# Changing a nanobody against a bacterial HEPN domain protein

The target is a bacterial HEPN domain-containing protein, shown here as what may be one domain of a longer chain. The binding site is a helical surface, rich in acidic side chains interspersed with hydrophobic ones.

Target sequence: MNARYEAWMDKAEDDLQFAEIGLREGFHAQVCFLSQQSIEKSLKGALVFLGKAYPKTHSLRELSSLFSELNLRKWKEMLSVIDGYYIPLRYPDAAPGMKASGPPNKQEAKEALSTAQEIFEAVTEYISKKK

Starting nanobody: QVQLVESGGGLVQPGGSLRLSCVASGFTLSLYAMNWFRQAPGKEREFVAGVRTISGRTYYADSVKGRFTVSRDDAKNTVYLQMNSLKPEDTGVYYCKRRESGRDGDLWGQGTQVTVSS

Predicted complex (target, then binder):
């Protein structure tokens, strides 16, 4: 049980590490996708820590709605934006981290990554306090 | 007010051992992934070892696997790097780094010199 949530958090942290390299190297769309992935895994990790089932979804809106004590309202706007960076494998003409209006720029990638880092930190603090 | 301070470097013969310490101030070390990097003269900083935030799982550069061990002591707010079987190519300044924070960004220590020489 406890080791399982740790695996989710490790994978979320992996996504952050790759996104940080990607931002430095100019891979802005991939940074946005990895930011979405890190948040998704952080929230699933938090649900597993709480002993709760999580839906099979990539929707950050759906996942974030499952928390009462972990306050995610601060990031509501950015979660909506980042939710759009996930690209399901079933859409072969879509690219990860793309917007309908075209590829994200460096500032948009930076904001997505910063949001993912902050949420990972908030989840980490939440887990630490509940132990 | 947040800082990292490395210590424990020095001059050592090939085959010897050193233990580096990195003490964190102004934040709780166990809430962040912590990494060791090193920089030889005229080269870029390179990753050496790290420890994951939640799991505490450790991971290493191929060049140091089996010789170096990273560990974390949450009670002392300190991360360590035990370096065994040291080689001349391990010479450099060793830095402790806290993973980039969405709140504060990167945090590096000032470094500690390790010299492996006959």

Residues are numbered sequentially along each chain, not by an antibody scheme. All structures and outcomes here are computed, and none is measured in an assay. Each mutant is compared with the parent sequence, the best design up to that point.

## 1. Arg99Leu/Arg103Pro

Both nanobody arginines are in CDR3. Arg99 pairs with the target's Glu13 and rests against Phe120, while Arg103 bridges Glu121 and Glu125. Predicted binding is greatly reduced, and no reliable pose emerges. Removing positive charge opposite an acidic surface is a plausible cause, though proline may also distort the loop.

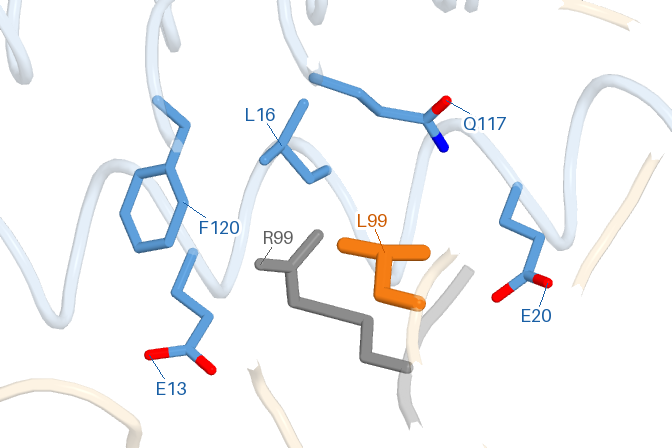
Arg99Leu near target Glu13 and Phe120, with the old side chain gray, the new one orange and target residues blue. The close-ups each come from a single predicted structure, whose polar contacts are dashed; only those that persist from model to model count as bonds in the text.

## 2. Arg103Leu

This change replaces only the arginine that bridges target Glu121 and Glu125. The mutant underperforms badly in silico. Leu103 lies against target Lys110 instead, and the nanobody's Gly102 loses its backbone hydrogen bond to Glu121. In this parent, the arginine seems to hold CDR3 against the glutamates.

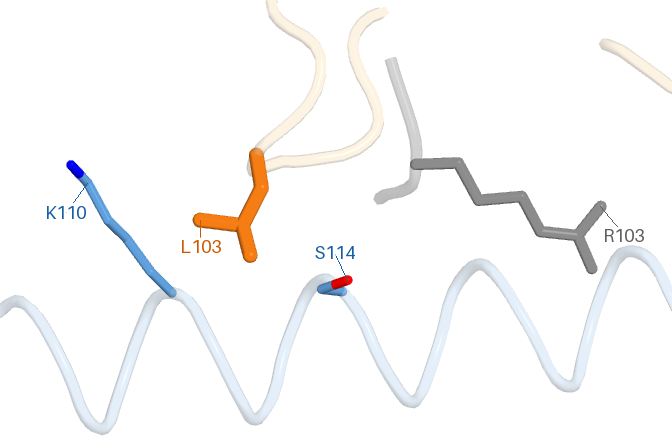
Arg103Leu with target Lys110 and Ser114, the old binder overlaid on the new pose.

## 3. Thr53Arg/Gly102Asp

Thr53, in CDR2, hydrogen-bonds to target Glu13 and touches Phe120; Gly102 bonds to Glu121 through its backbone. The modelled interface deteriorates severely, leaving the docking uncertain. Arginine may be too long for the threonine's place, or aspartate may repel Glu121.

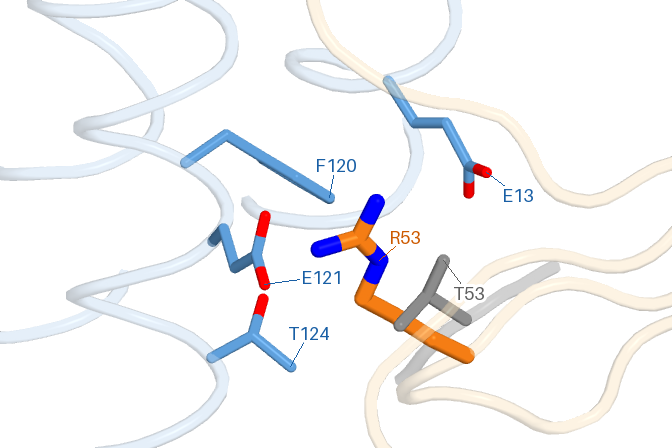
Thr53Arg near target Glu13, Phe120 and Thr124.

## 4. Ser55Glu

Ser55, in CDR2, hydrogen-bonds to the target's Asp10. With glutamate here, predicted binding is reduced. The new carboxylate sits close to target Glu6, and neighboring nanobody Ile54 loses contact with Tyr5 and Thr124. Charge repulsion probably outweighs the salt bridges that nanobody Arg52 gains.

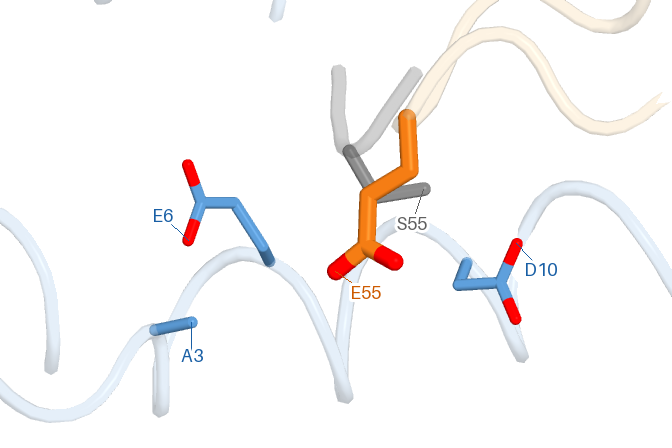
Ser55Glu beside target Glu6 and Asp10.

## 5. Arg52Leu/Arg99Lys

Arg52, in CDR2, touches target Asp10, pairs with Asp14 and hydrogen-bonds to Gln17. Arg99 engages Glu13 and Phe120. This mutant falls far below the parent sequence in silico and finds no convincing placement. Leucine cannot make polar bonds, and lysine lacks arginine's flat guanidinium, so either change could be responsible.

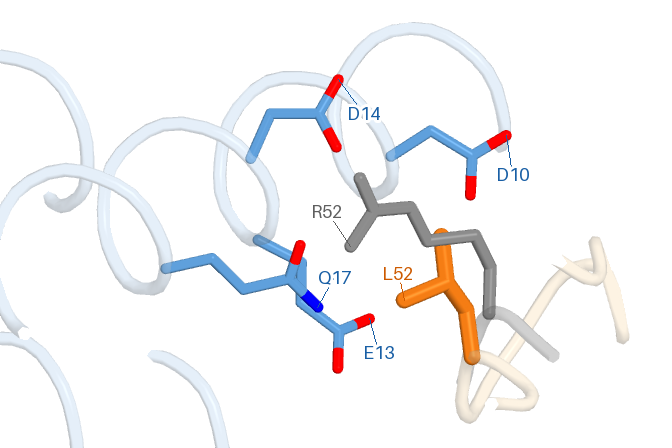
Arg52Leu near target Asp10, Asp14 and Gln17.

## 6. Ser55Phe/Glu100Gly/Gly102His

Ser55 bonds to target Asp10, and Gly102 to Glu121. Glu100, in CDR3, lies against Gln117 and the like-charged Glu20. Predicted binding drops steeply, with no dependable pose to inspect. Phenylalanine may crowd Asp10, and moving a glycine may reshape CDR3, but the effects cannot be separated.

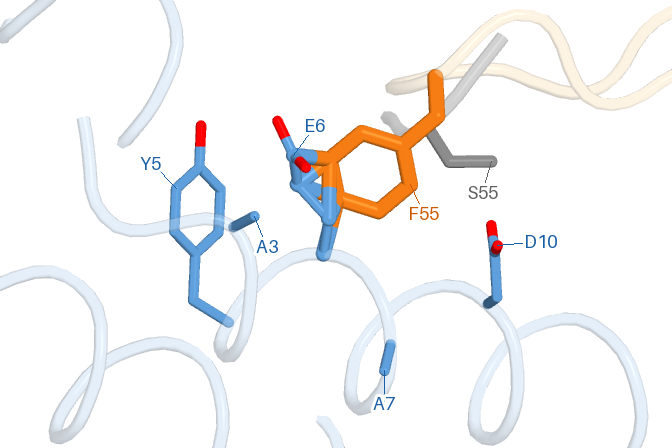
Ser55Phe near target Tyr5, Glu6 and Asp10.

## 7. Ala33His

Ala33, in CDR1, only grazes the target's Glu13. The modelled interface deteriorates with histidine in its place. His33 hydrogen-bonds to Glu13 and Gln17, but nanobody Arg52 gives up Gln17, and Gly102 and Arg103 lose their bonds to Glu121. The larger side chain apparently makes its contacts at the other loops' expense.

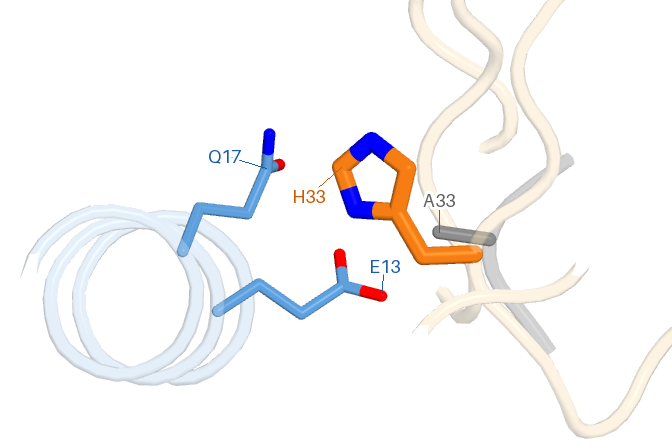
Ala33His beside target Glu13 and Gln17.

## 8. Ser55Ala/Ser101Lys

Each serine hydrogen-bonds to a target carboxylate, Ser55 to Asp10 and CDR3's Ser101 to Glu121. The mutant underperforms by a wide margin in silico. Both replacements still touch those partners, but neither bonds to them, and the lysine forms no salt bridge. Short hydroxyl side chains may suit these spots better.

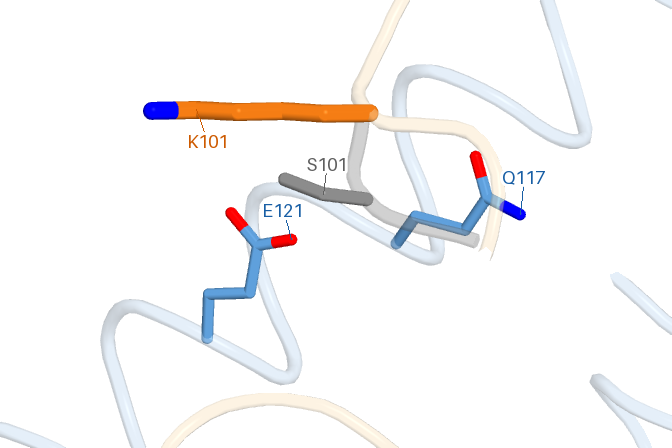
Ser101Lys near target Gln117 and Glu121.

## 9. Thr53Ser/Ser101Gly/Arg103Asp

Thr53 contacts target Glu13 and Phe120, Ser101 bonds to Glu121, and Arg103 pairs with Glu121 and Glu125. Predicted binding is sharply reduced, and the nanobody's position is unresolved. Reversing a charge beside the glutamates is the likeliest cause, though the other changes may contribute.

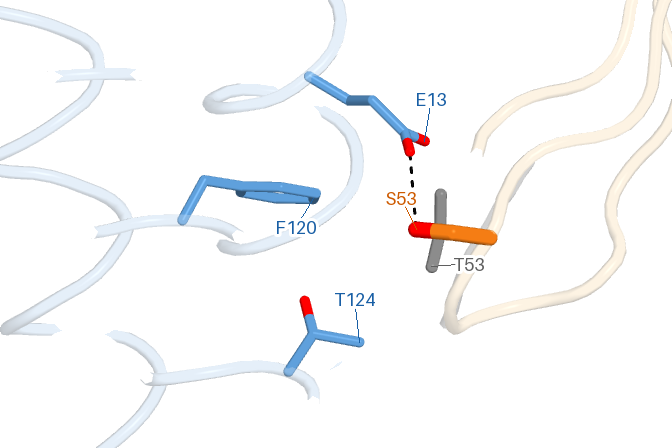
Thr53Ser near target Glu13, Phe120 and Thr124.

## 10. Leu31Glu/Tyr59Ala/Arg99Ser

Leu31, in CDR1, leans on target Thr124 and Glu125, CDR2's Tyr59 brushes Gln17, and Arg99 meets Glu13 and Phe120. The modelled interface deteriorates greatly, yielding no trustworthy pose. Adding an acid near Glu125 while removing Glu13's partner probably worsens the charge match.

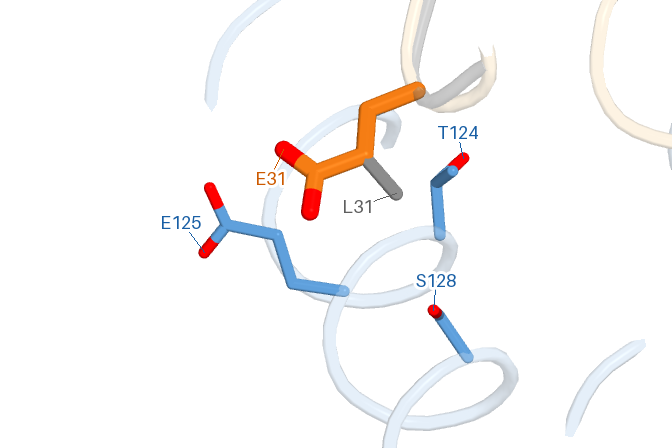
Leu31Glu, overlaid on the earlier design's pose, near target Thr124 and Glu125.

## 11. Ala33Lys/Arg52Asn/Glu100Gln

Ala33 scarcely reaches target Glu13, Arg52 spans Asp10, Asp14 and Gln17, and Glu100 touches Glu20 and Gln117. In silico, the combination underperforms. Asn52 hydrogen-bonds to Asp10 but leaves Asp14, and Lys33 lies against Glu13 without pairing. Nanobody Arg99 also loses its salt bridge to Glu13, so lost ion pairs may outweigh any relief of repulsion at Glu20.

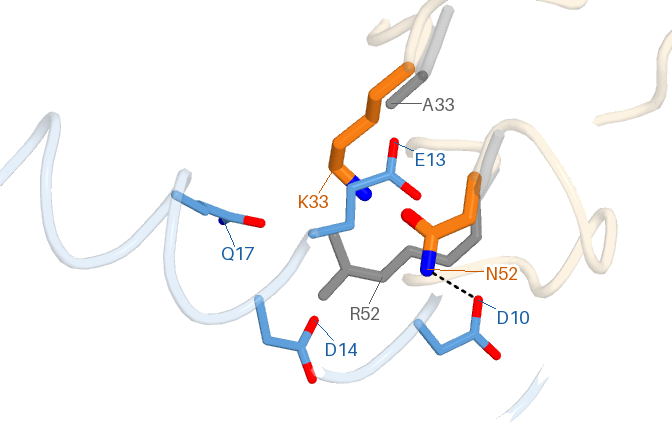
Arg52Asn and Ala33Lys near target Asp10, Glu13, Asp14 and Gln17.

## 12. Ile54Phe

Ile54, in CDR2, sits in a largely hydrophobic patch formed by target Tyr5, Glu6, Met9, Thr124 and Ile127. Predicted binding is improved, and this mutant becomes the parent sequence. Phe54 keeps those contacts and also reaches target Phe120, which nanobody Thr53 gives up. The aromatic ring probably fills the patch more completely.

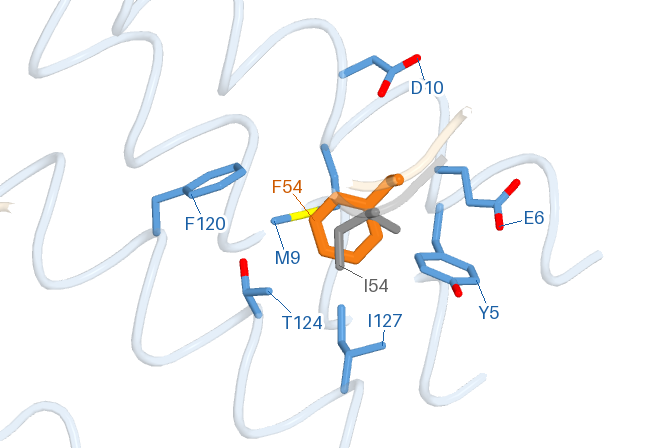
Ile54Phe among target Tyr5, Met9, Phe120, Thr124 and Ile127.

## 13. Gly102Thr

Gly102 contributes a backbone hydrogen bond to target Glu121. With threonine, the modelled interface deteriorates markedly. Thr102 bonds to Glu121 and touches Ser114, Gln117 and Glu118, while nanobody Tyr32 loses Glu121. These contacts do not explain so large a drop; a branch next to the backbone may strain the loop.

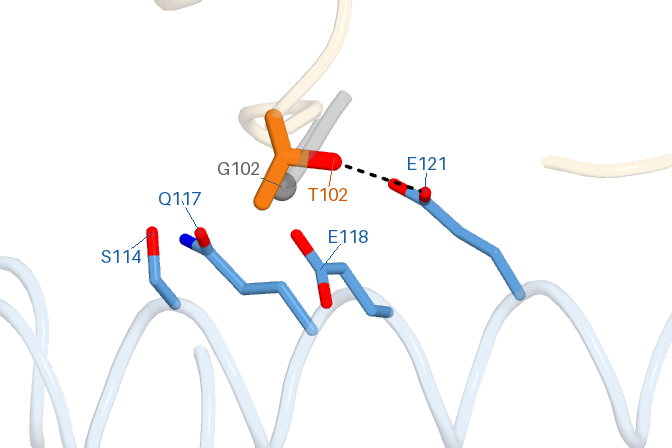
Gly102Thr near target Ser114, Gln117, Glu118 and Glu121.

## 14. Tyr32Phe/Arg57Lys/Gly102Tyr

Tyr32, in CDR1, rests on target Glu121, to which Gly102's backbone bonds. CDR2's Arg57 by now only skims Asp10. The mutant outperforms the parent sequence in silico, and all three changes carry forward.

Phe32 stays on Glu121, and Lys57 makes no lasting contact. Tyr102 keeps the backbone bond and lies across Gln117, Glu118 and Glu121, so this position can accept bulk. Nanobody Asn35 gains a bond to Gln17, while Arg103 releases Glu121. The tyrosine's packing may help, but no mutant isolates it.

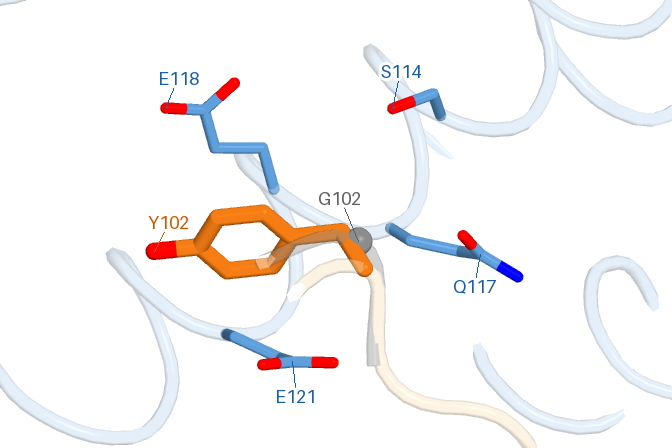
Gly102Tyr near target Gln117, Glu118 and Glu121.

## 15. Phe54His/Ser101His

Phe54 occupies the target's hydrophobic patch, and Ser101 hydrogen-bonds to Glu121. Predicted binding is much reduced. His54 bonds to Thr124 but loses Tyr5, and His101 touches Gln117 instead of Glu121. A polar ring probably suits the patch less well, although the missing serine bond may matter too.

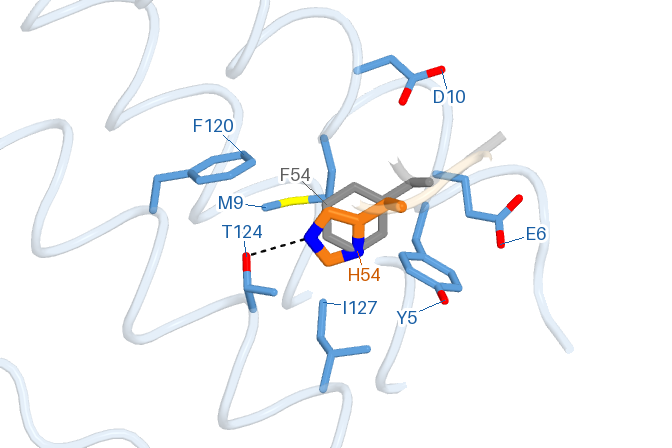
Phe54His among target Tyr5, Met9, Phe120 and Thr124.

## 16. Glu100Asn/Gly105Asp

In this parent, Glu100 pairs with target Arg24 and bonds to Gln117, but its backbone bond to Glu20 keeps it beside a like charge. Gly105, in CDR3, has no stable target contact. The modelled interface improves, and both changes join the parent sequence.

Asn100 retains the Glu20 bond, and nanobody Thr53 and Tyr59 gain bonds to Glu13 and Gln17, respectively. Removing repulsion may be worth losing the Arg24 and Gln117 contacts. Asp105 stays clear of the target, though an indirect effect is possible.

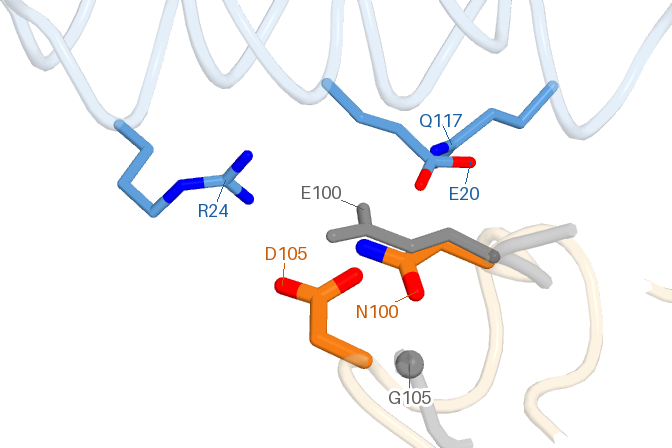
Glu100Asn and Gly105Asp, with target Glu20, Arg24 and Gln117.

## 17. Leu31Val/Asn35Asp

In CDR1, Leu31 touches target Thr124 and Asn35 hydrogen-bonds to Gln17. The mutant underperforms heavily in silico. Val31 still reaches Thr124, but the pose shifts, Asp35 loses Gln17, and nanobody Ala33 leaves Glu13. A new carboxylate facing this acidic surface may be the cause, though valine's role is not isolated.

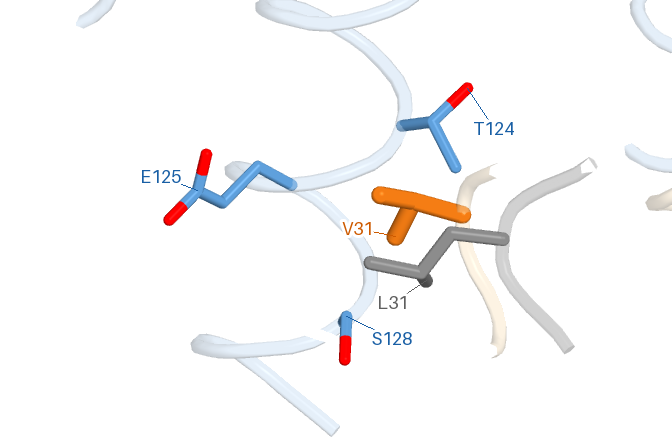
Leu31Val near target Thr124, Glu125 and Ser128.

## The resulting design

The best design is mutant 16, carrying Tyr32Phe/Ile54Phe/Arg57Lys/Glu100Asn/Gly102Tyr/Gly105Asp. It far outperforms the starting nanobody in silico, and its interface is predicted with confidence.

Final nanobody: QVQLVESGGGLVQPGGSLRLSCVASGFTLSLFAMNWFRQAPGKEREFVAGVRTFSGKTYYADSVKGRFTVSRDDAKNTVYLQMNSLKPEDTGVYYCKRRNSYRDDDLWGQGTQVTVSS

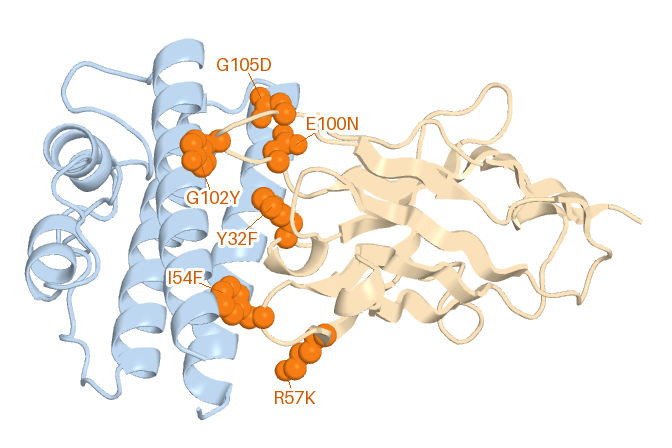
The final complex, with the target pale blue, the nanobody pale orange and side chains that differ from the start as orange spheres.

## What the predictions favor

The predictions favor an aromatic, nonpolar side chain at nanobody position 54, against target Tyr5, Met9, Phe120 and Ile127. This is the only gain traced to a single change.

Around it, they favor positive residues placed to pair with acids: the nanobody's Arg52 with Asp14, Lys97 with Glu20, and Arg99 with Glu13. Arg103 matters early, though it has no final contact. Small hydroxyl residues at 53, 55 and 101 bond to target Glu13, Asp10 and Glu121, respectively, and Asn35 bonds to Gln17. Neutral asparagine at 100 and tyrosine at 102 also fit, though each arrives with other changes.

The models argue against new acids facing the target's carboxylates, removal of paired arginines, large residues at 33 and threonine at 102. Added contacts can still accompany weaker predicted binding, so each change should be judged across all three loops.